# A nanobody against the helix and strand of HypA

The surface covered by this nanobody pairs a helix with a neighboring β-strand, offering charged side chains, a patch of leucines and backbone groups able to form hydrogen bonds. It belongs to HypA, a hydrogenase maturation factor from Pseudomonadota. All structures and binding outcomes here were computed, not measured.

Target sequence: MHELSVARALLRQVERLAGEHRALAVRGVTVRIGPLSGVEPGLLARAFPRAAAGSVADGAELRIESVPVRVHCEDCGAEGEAAPNRLACPACGSLNTRLAGGDEMLLVSLELETSDV

Starting nanobody: QVQLAETGGGLVQPGGARTLSCAASESISKIYVMGWYRQAPGKPRELVAEITKKDETYYGDSLKGRFTISRDNAANTVNLQMNNLAPEDTALYYCNAIIWRRGTLNQYWGQGTQVTVSS

Each variant was compared with the reference, the best design up to that point. Numbering is sequential along each chain and follows no antibody scheme.

## 1. Positions 50 and 98

The first variant put lysine in place of Glu50 in the binder's CDR2 loop and arginine in place of Ile98 in CDR3. The starting design had no reliably modeled position on HypA, so its contacts were unknown. Grafting these mutations onto it loosened its predicted grip. The variant's placement was also uncertain, leaving the loss unexplained.

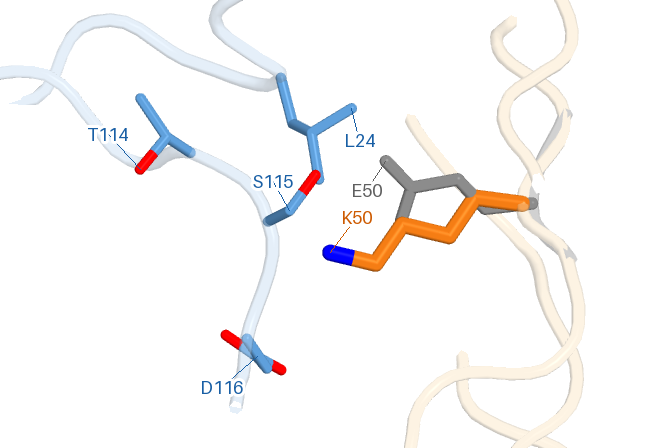
Lysine (orange) in place of Glu50 (gray), with target Leu24, Thr114, Ser115 and Asp116 (blue) and the old binder laid onto the new pose. Throughout, dashed lines are the polar contacts of just the one model drawn; a bond that most other predictions lack is treated as absent in the text.

## 2. Positions 100 and 104

CDR3 received threonine in place of Trp100 and asparagine in place of Thr104. According to the model, the pair likely diminished binding. A large aromatic surface was gone, but no dependable structure showed whether that mattered.

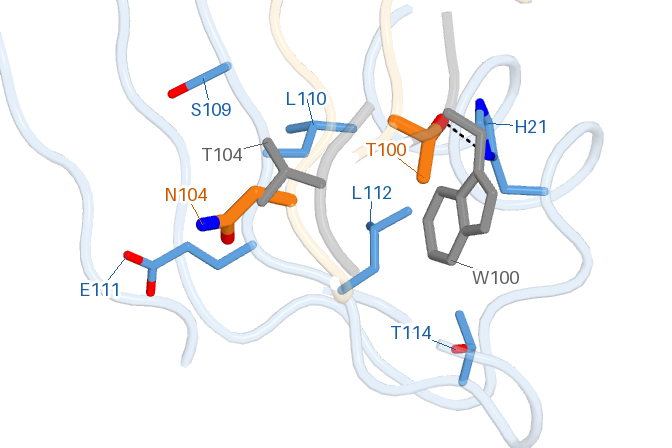
Threonine and asparagine in place of Trp100 and Thr104, with target His21, Leu110, Leu112 and Thr114.

## 3. Positions 50 and 105

The binder was modified with aspartate in place of Glu50 and isoleucine in place of CDR3's Leu105, and its predicted affinity fell. Both mutations changed shape while preserving chemical character, and the complex remained too uncertain to interpret.

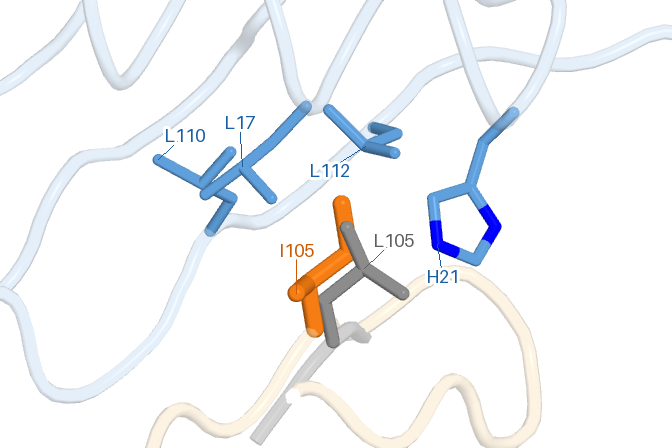
Isoleucine in place of Leu105, with target Leu17, His21, Leu110 and Leu112.

## 4. Positions 104 and 106

When it came to tryptophan in place of Thr104 and tyrosine in place of Asn106, predicted binding got worse. Trading small polar groups in CDR3 for aromatic rings gave the binder no settled position.

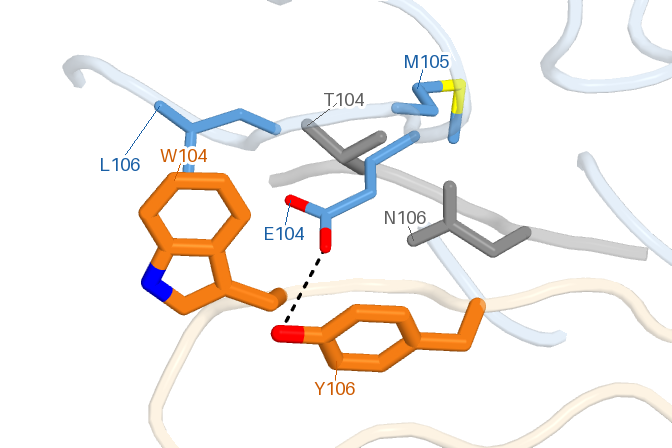
Tryptophan and tyrosine in place of Thr104 and Asn106, with target Glu104, Met105 and Leu106 and the old binder superimposed.

## 5. Position 105

Grafting isoleucine in place of Leu105 onto the reference, this time alone, loosened its modeled grip. Moving the side chain's branch point toward the backbone was thus unfavorable in this background, though no trustworthy contacts showed why.

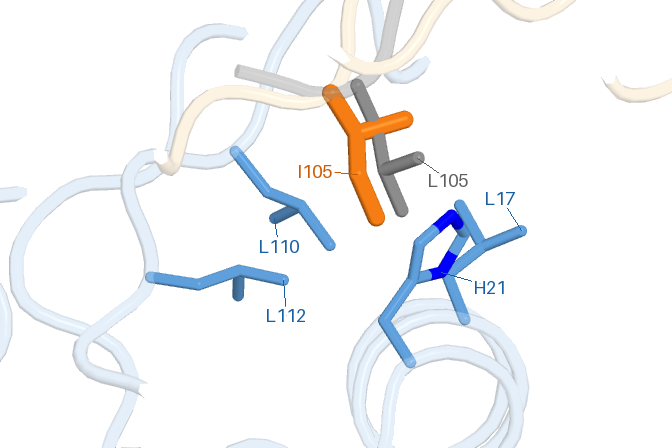
Isoleucine in place of Leu105, shown with target Leu17, His21, Leu110 and Leu112.

## 6. Positions 105 and 107

This variant carried glutamine in place of Leu105 and tryptophan in place of Gln107, both in CDR3. From what the model said, they likely diminished binding. Reversing the order of hydrophobic and polar side chains left the binder's placement unresolved.

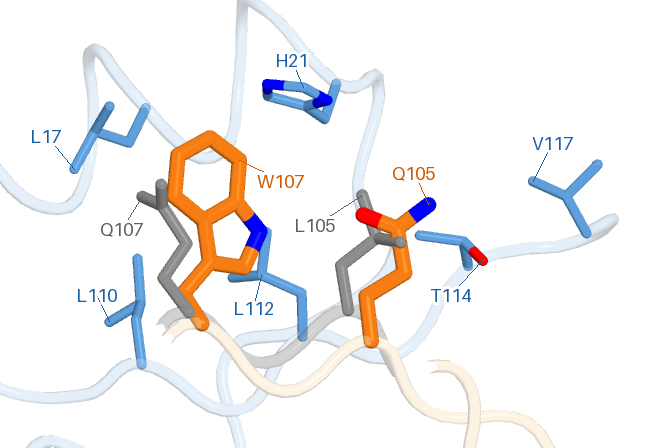
Glutamine and tryptophan in place of Leu105 and Gln107, with target Leu17, His21, Leu110 and Leu112 and the old binder overlaid.

## 7. Positions 32 and 105

The binder was altered with phenylalanine in place of CDR1's Tyr32 and proline in place of Leu105, and its computed affinity fell. Proline restricts the backbone and removes a hydrogen-bond donor, a possible cost that the uncertain structure could not confirm.

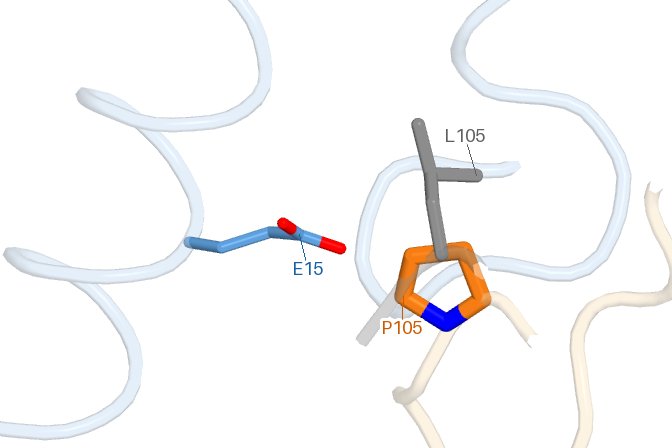
Proline in place of Leu105, with target Glu15 and the old binder laid onto the new pose.

## 8. Position 105

As for threonine in place of Leu105, predicted binding got worse. The smaller, more polar side chain brought no credible contacts from which to read a cause.

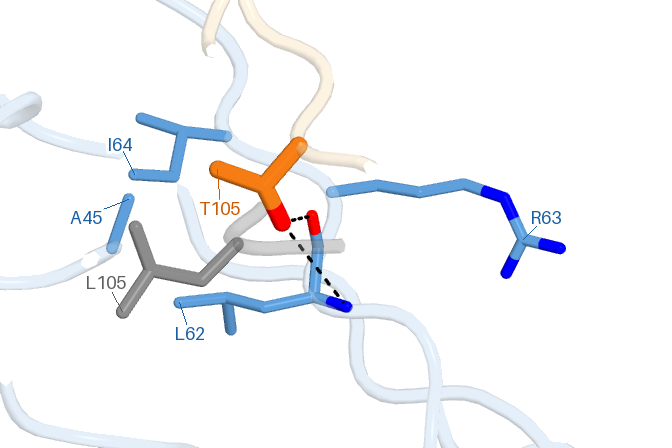
Threonine in place of Leu105, with target Ala45, Leu62, Arg63 and Ile64 and the old binder superimposed.

## 9. Positions 32 and 105

Grafting phenylalanine in place of both Tyr32 and Leu105 onto the reference weakened its predicted grip. The complex was again poorly defined, and the starting design remained the reference.

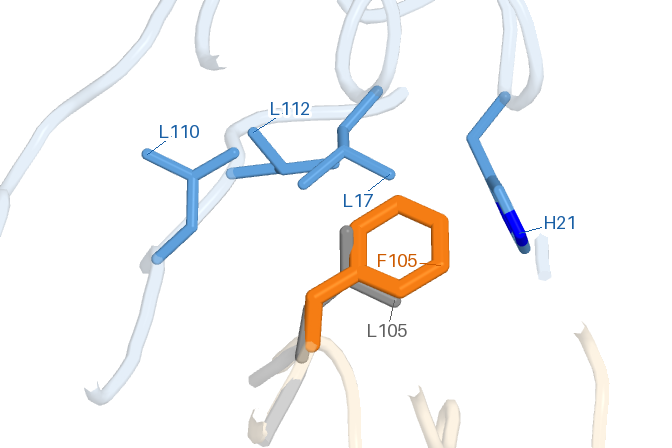
Phenylalanine in place of Leu105, with target Leu17, His21, Leu110 and Leu112.

## 10. Position 34

CDR1 received arginine in place of Met34, whose partners were unknown. According to the model, this mutation likely enhanced binding by a large margin, and the variant became the reference.

The binder now took a well-defined position. Its Arg34 formed a salt bridge with target Glu20 and lay against target Leu17. Arginine's long hydrocarbon stem and charged tip plausibly suited this pairing of a leucine and an acid on the helix, enough to outweigh the nearby positive charge of target Arg16.

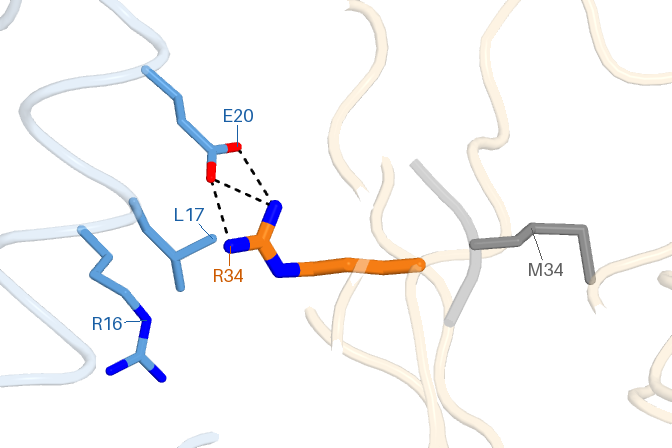
Arginine in place of Met34, with target Arg16, Leu17 and Glu20.

## 11. Positions 58 and 100

Next came arginine in place of CDR2's Tyr58, which had rested on target Arg16, and phenylalanine in place of Trp100, which had covered target His21, Leu112 and Thr114. With these modifications, predicted affinity held roughly steady, and the reference was kept.

Arg58 still touched target Arg16 despite their like charges. Phe100 retained His21 and Leu112 but missed Thr114, and binder Arg34 lost its contact with target Leu17. These changes were apparently tolerable, although the mutations could have offset each other.

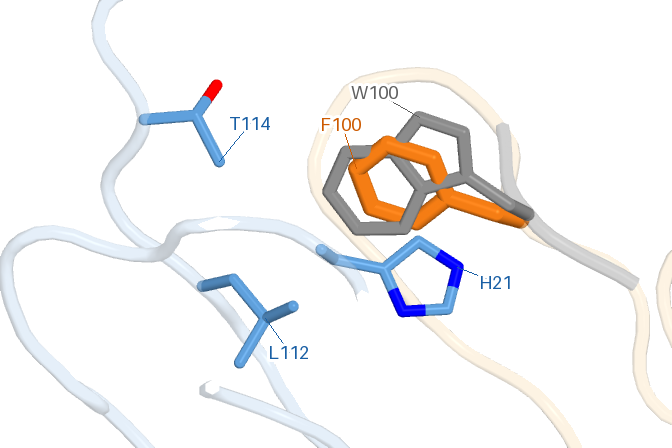
Phenylalanine in place of Trp100, with target His21, Leu112 and Thr114.

## 12. Positions 54 and 98

This variant had arginine in place of Lys54 in CDR2 and glutamate in place of Ile98. Lys54 had lacked a consistent partner, while Ile98 had only grazed target Leu17 and His21. When it came to this pair, predicted binding got better, and both mutations were carried forward.

The direct contacts explained little: Arg54 just brushed target Glu20, and Glu98 brought a like charge near that same acid. Elsewhere, binder Tyr37 gained a hydrogen bond to target Arg16, and binder Leu105 settled against target Leu110. Binder Gln107 traded a hydrogen bond to the backbone of target Leu107 for packing against that residue. The benefit may have come from this wider adjustment, with neither mutation separately creditable.

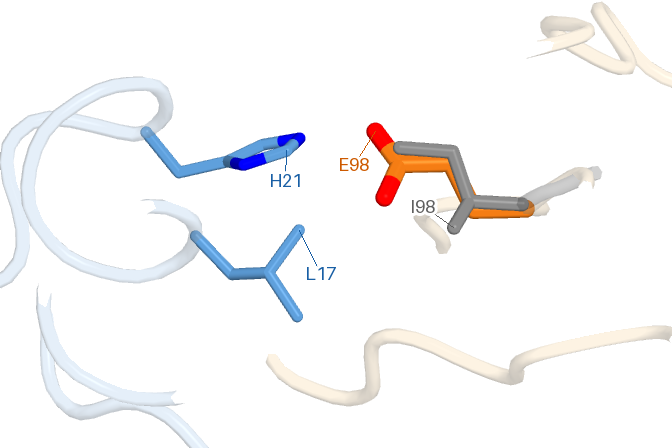
Glutamate in place of Ile98, with target Leu17 and His21.

## 13. Positions 98 and 107

Lysine went in place of Glu98, near target Glu20, and methionine in place of Gln107, which had touched target Leu107 and Val108 and paired with the latter's backbone. Grafting them onto the reference loosened its predicted grip.

Lys98 met target Leu17, and Met107 added target Ser109. However, binder Arg34 lost both its salt bridge and its Leu17 contact, and binder Tyr37 lost its bond to target Arg16. A positive charge at 98 might look attractive near Glu20, but it may have displaced the arginine already serving that acid.

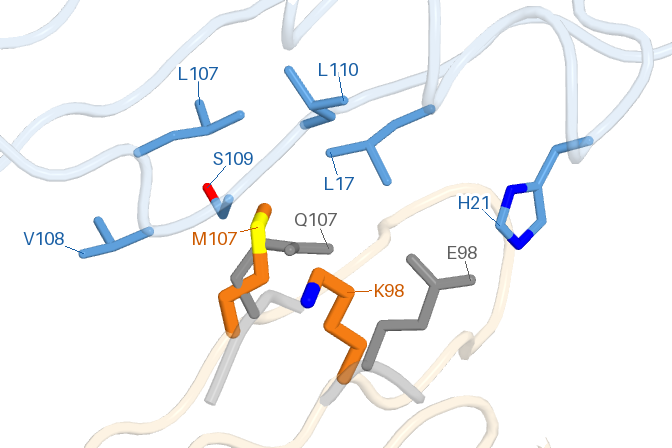
Lysine and methionine in place of Glu98 and Gln107, with target Leu17, His21 and Leu107 through Leu110.

## 14. Positions 52 and 54

CDR2 received arginine in place of Thr52, which had leaned on target Glu20, and serine in place of Arg54, which had skimmed it. From what the model said, these likely diminished binding.

Arg52 made a salt bridge with Glu20 but approached target Arg16, while Ser54 found no lasting partner. In the binder's framework, Gln39 gained a hydrogen bond to target Asp103, and Trp109 lost one to the backbone of target Leu107. Repulsion and the lost interactions may together have outweighed the new bonds.

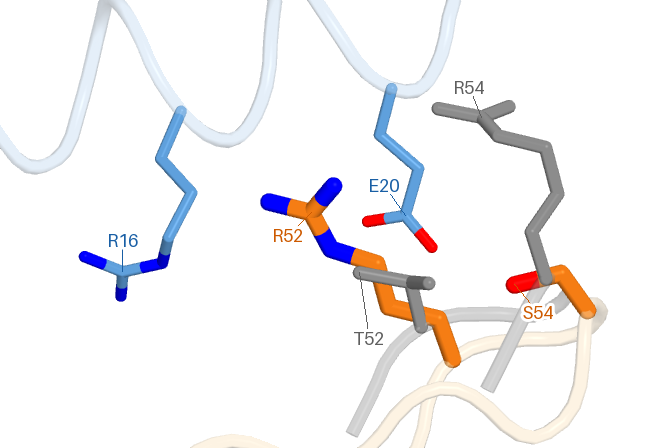
Arginine and serine in place of Thr52 and Arg54, with target Arg16 and Glu20.

## 15. Positions 98 and 104

Isoleucine returned in place of Glu98, beside target Glu20, along with lysine in place of Thr104, which had lightly touched target Leu110 and Glu111. With the binder so modified, its predicted affinity fell sharply.

The model could no longer place it reliably, so contacts offered no explanation. Ile98 had been compatible with a defined complex in variant 10, which cast suspicion on Lys104 or the combination, but the lysine was never tested alone.

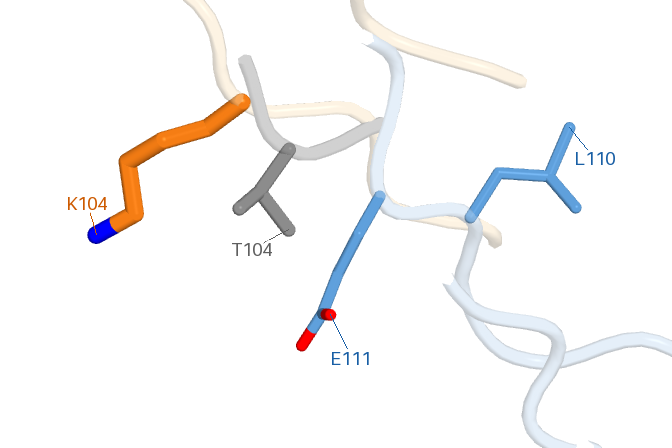
Lysine in place of Thr104, with target Leu110 and Glu111 and the variant laid onto the earlier pose.

## 16. Positions 105 and 107

This variant put isoleucine in place of Leu105 and leucine in place of Gln107. Leu105 had contacted target Leu17, His21 and Leu110, and Gln107 had lain against target Leu107 and Val108. As for the outcome, predicted binding got better, and the variant became the reference.

Both positions kept those contacts and their backbone hydrogen bonds to target Leu110 and Val108, respectively. Ile105 also reached target Leu112, binder Leu107 reached target Leu17, and binder Glu98 gained a hydrogen bond to target His21. Fuller hydrophobic packing between helix and strand was a likely reason. Since Ile105 alone had been unfavorable in variant 5, it either depended on the other mutations now present or was carried along by the new leucine.

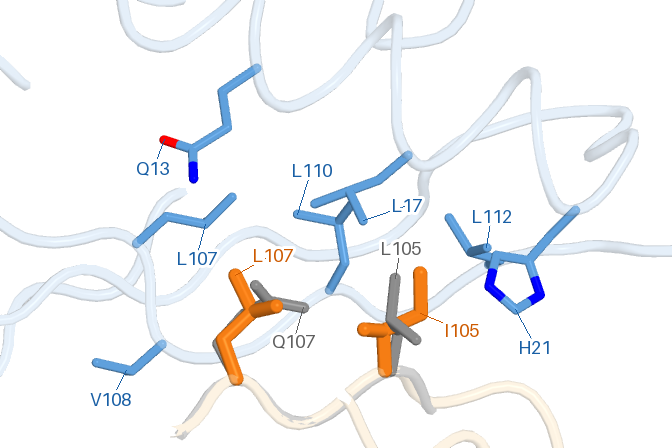
Isoleucine and leucine in place of Leu105 and Gln107, with target Leu17, His21, Leu107, Val108, Leu110 and Leu112.

## 17. Position 53

Threonine went in place of Lys53, a CDR2 residue with no regular target contact. Grafting it onto the reference left the predicted grip about the same, and it was not kept. Thr53 made hydrogen bonds to target Glu20, including one through backbone. Such bonds may have done little more than replace bonds to water.

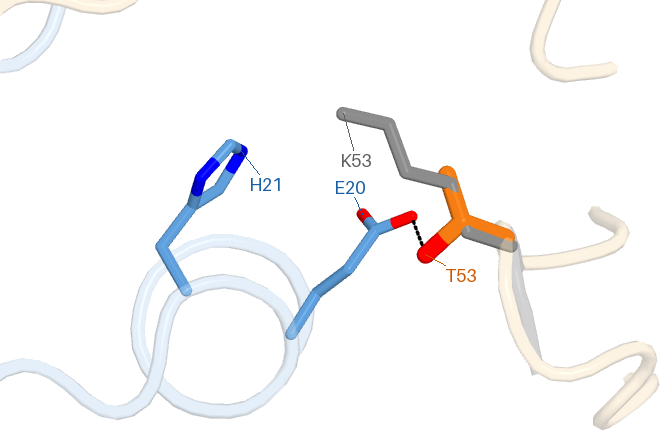
Threonine in place of Lys53, with target Glu20 and His21.

## 18. Positions 100 and 107

The binder received tyrosine in place of both Trp100 and Leu107. The tryptophan had covered target His21, Leu112 and Thr114, and the leucine had touched target Leu17, Leu107 and Val108. According to the model, the pair likely diminished binding.

Tyr100 retained only His21, while Tyr107 added target Ser109 and Leu110. Along the target helix, Leu17 lost binder Arg34, Gln13 lost a hydrogen bond with binder Tyr37, and Glu20 lost binder Thr52. Reduced coverage at 100, or bulk at 107 pushing the binder off the helix, could have been responsible.

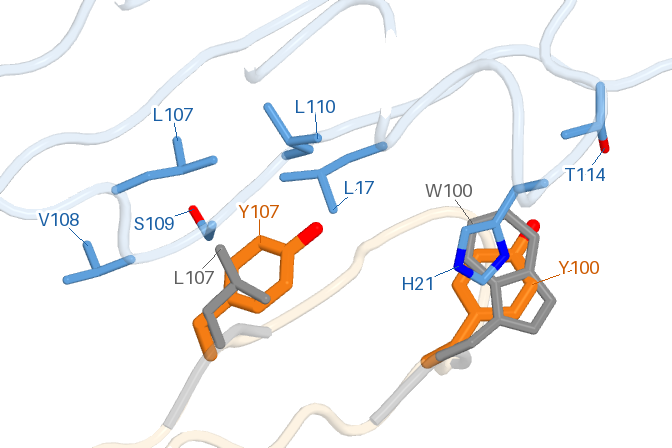
Tyrosine in place of binder Trp100 and Leu107, with target Leu17, His21, Leu107 through Leu110, and Thr114.

## What HypA wants from a binder

The best design was variant 16, predicted to bind far better than the start. It carried Arg34, Arg54, Glu98, Ile105 and Leu107.

Final nanobody: QVQLAETGGGLVQPGGARTLSCAASESISKIYVRGWYRQAPGKPRELVAEITKRDETYYGDSLKGRFTISRDNAANTVNLQMNNLAPEDTALYYCNAEIWRRGTINLYWGQGTQVTVSS

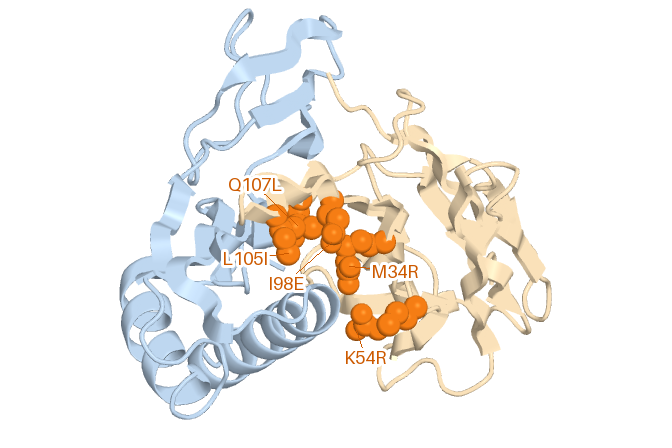
The final complex, with HypA pale blue, the binder pale orange and the side chains differing from the start as orange spheres.

On the helix, the predictions favored a long, positive side chain at binder position 34, reaching target Glu20 while touching Leu17. This arginine was the only mutation shown to help alone. Around it, binder Glu50 formed a salt bridge with target Arg16, binder Tyr58 rested on that arginine, and binder Tyr37 and Thr52 met target Gln13 and Glu20, respectively. Glu98, hydrogen-bonded to target His21, was favored together with Arg54, although each ended up near a like charge (target Glu20 and Arg22).

Along the strand, the predictions favored backbone pairing of binder Gly103, Ile105 and Leu107 with target Leu112, Leu110 and Val108, with aliphatic side chains at 105 and 107 reaching across to target Leu17. A hydrophobic aromatic at binder position 100 covered target His21 and Leu112. The framework extended this surface, with Arg45 and Trp109 against target Leu106, and with Gln39 and Trp109 bonded to target backbone.

The predictions disfavored variants adding positive charge at binder positions 52, 98 or 104, or tyrosines at 100 and 107, although all these mutations came in pairs. New contacts tended not to pay when they cost Arg34 its modeled hold on the helix.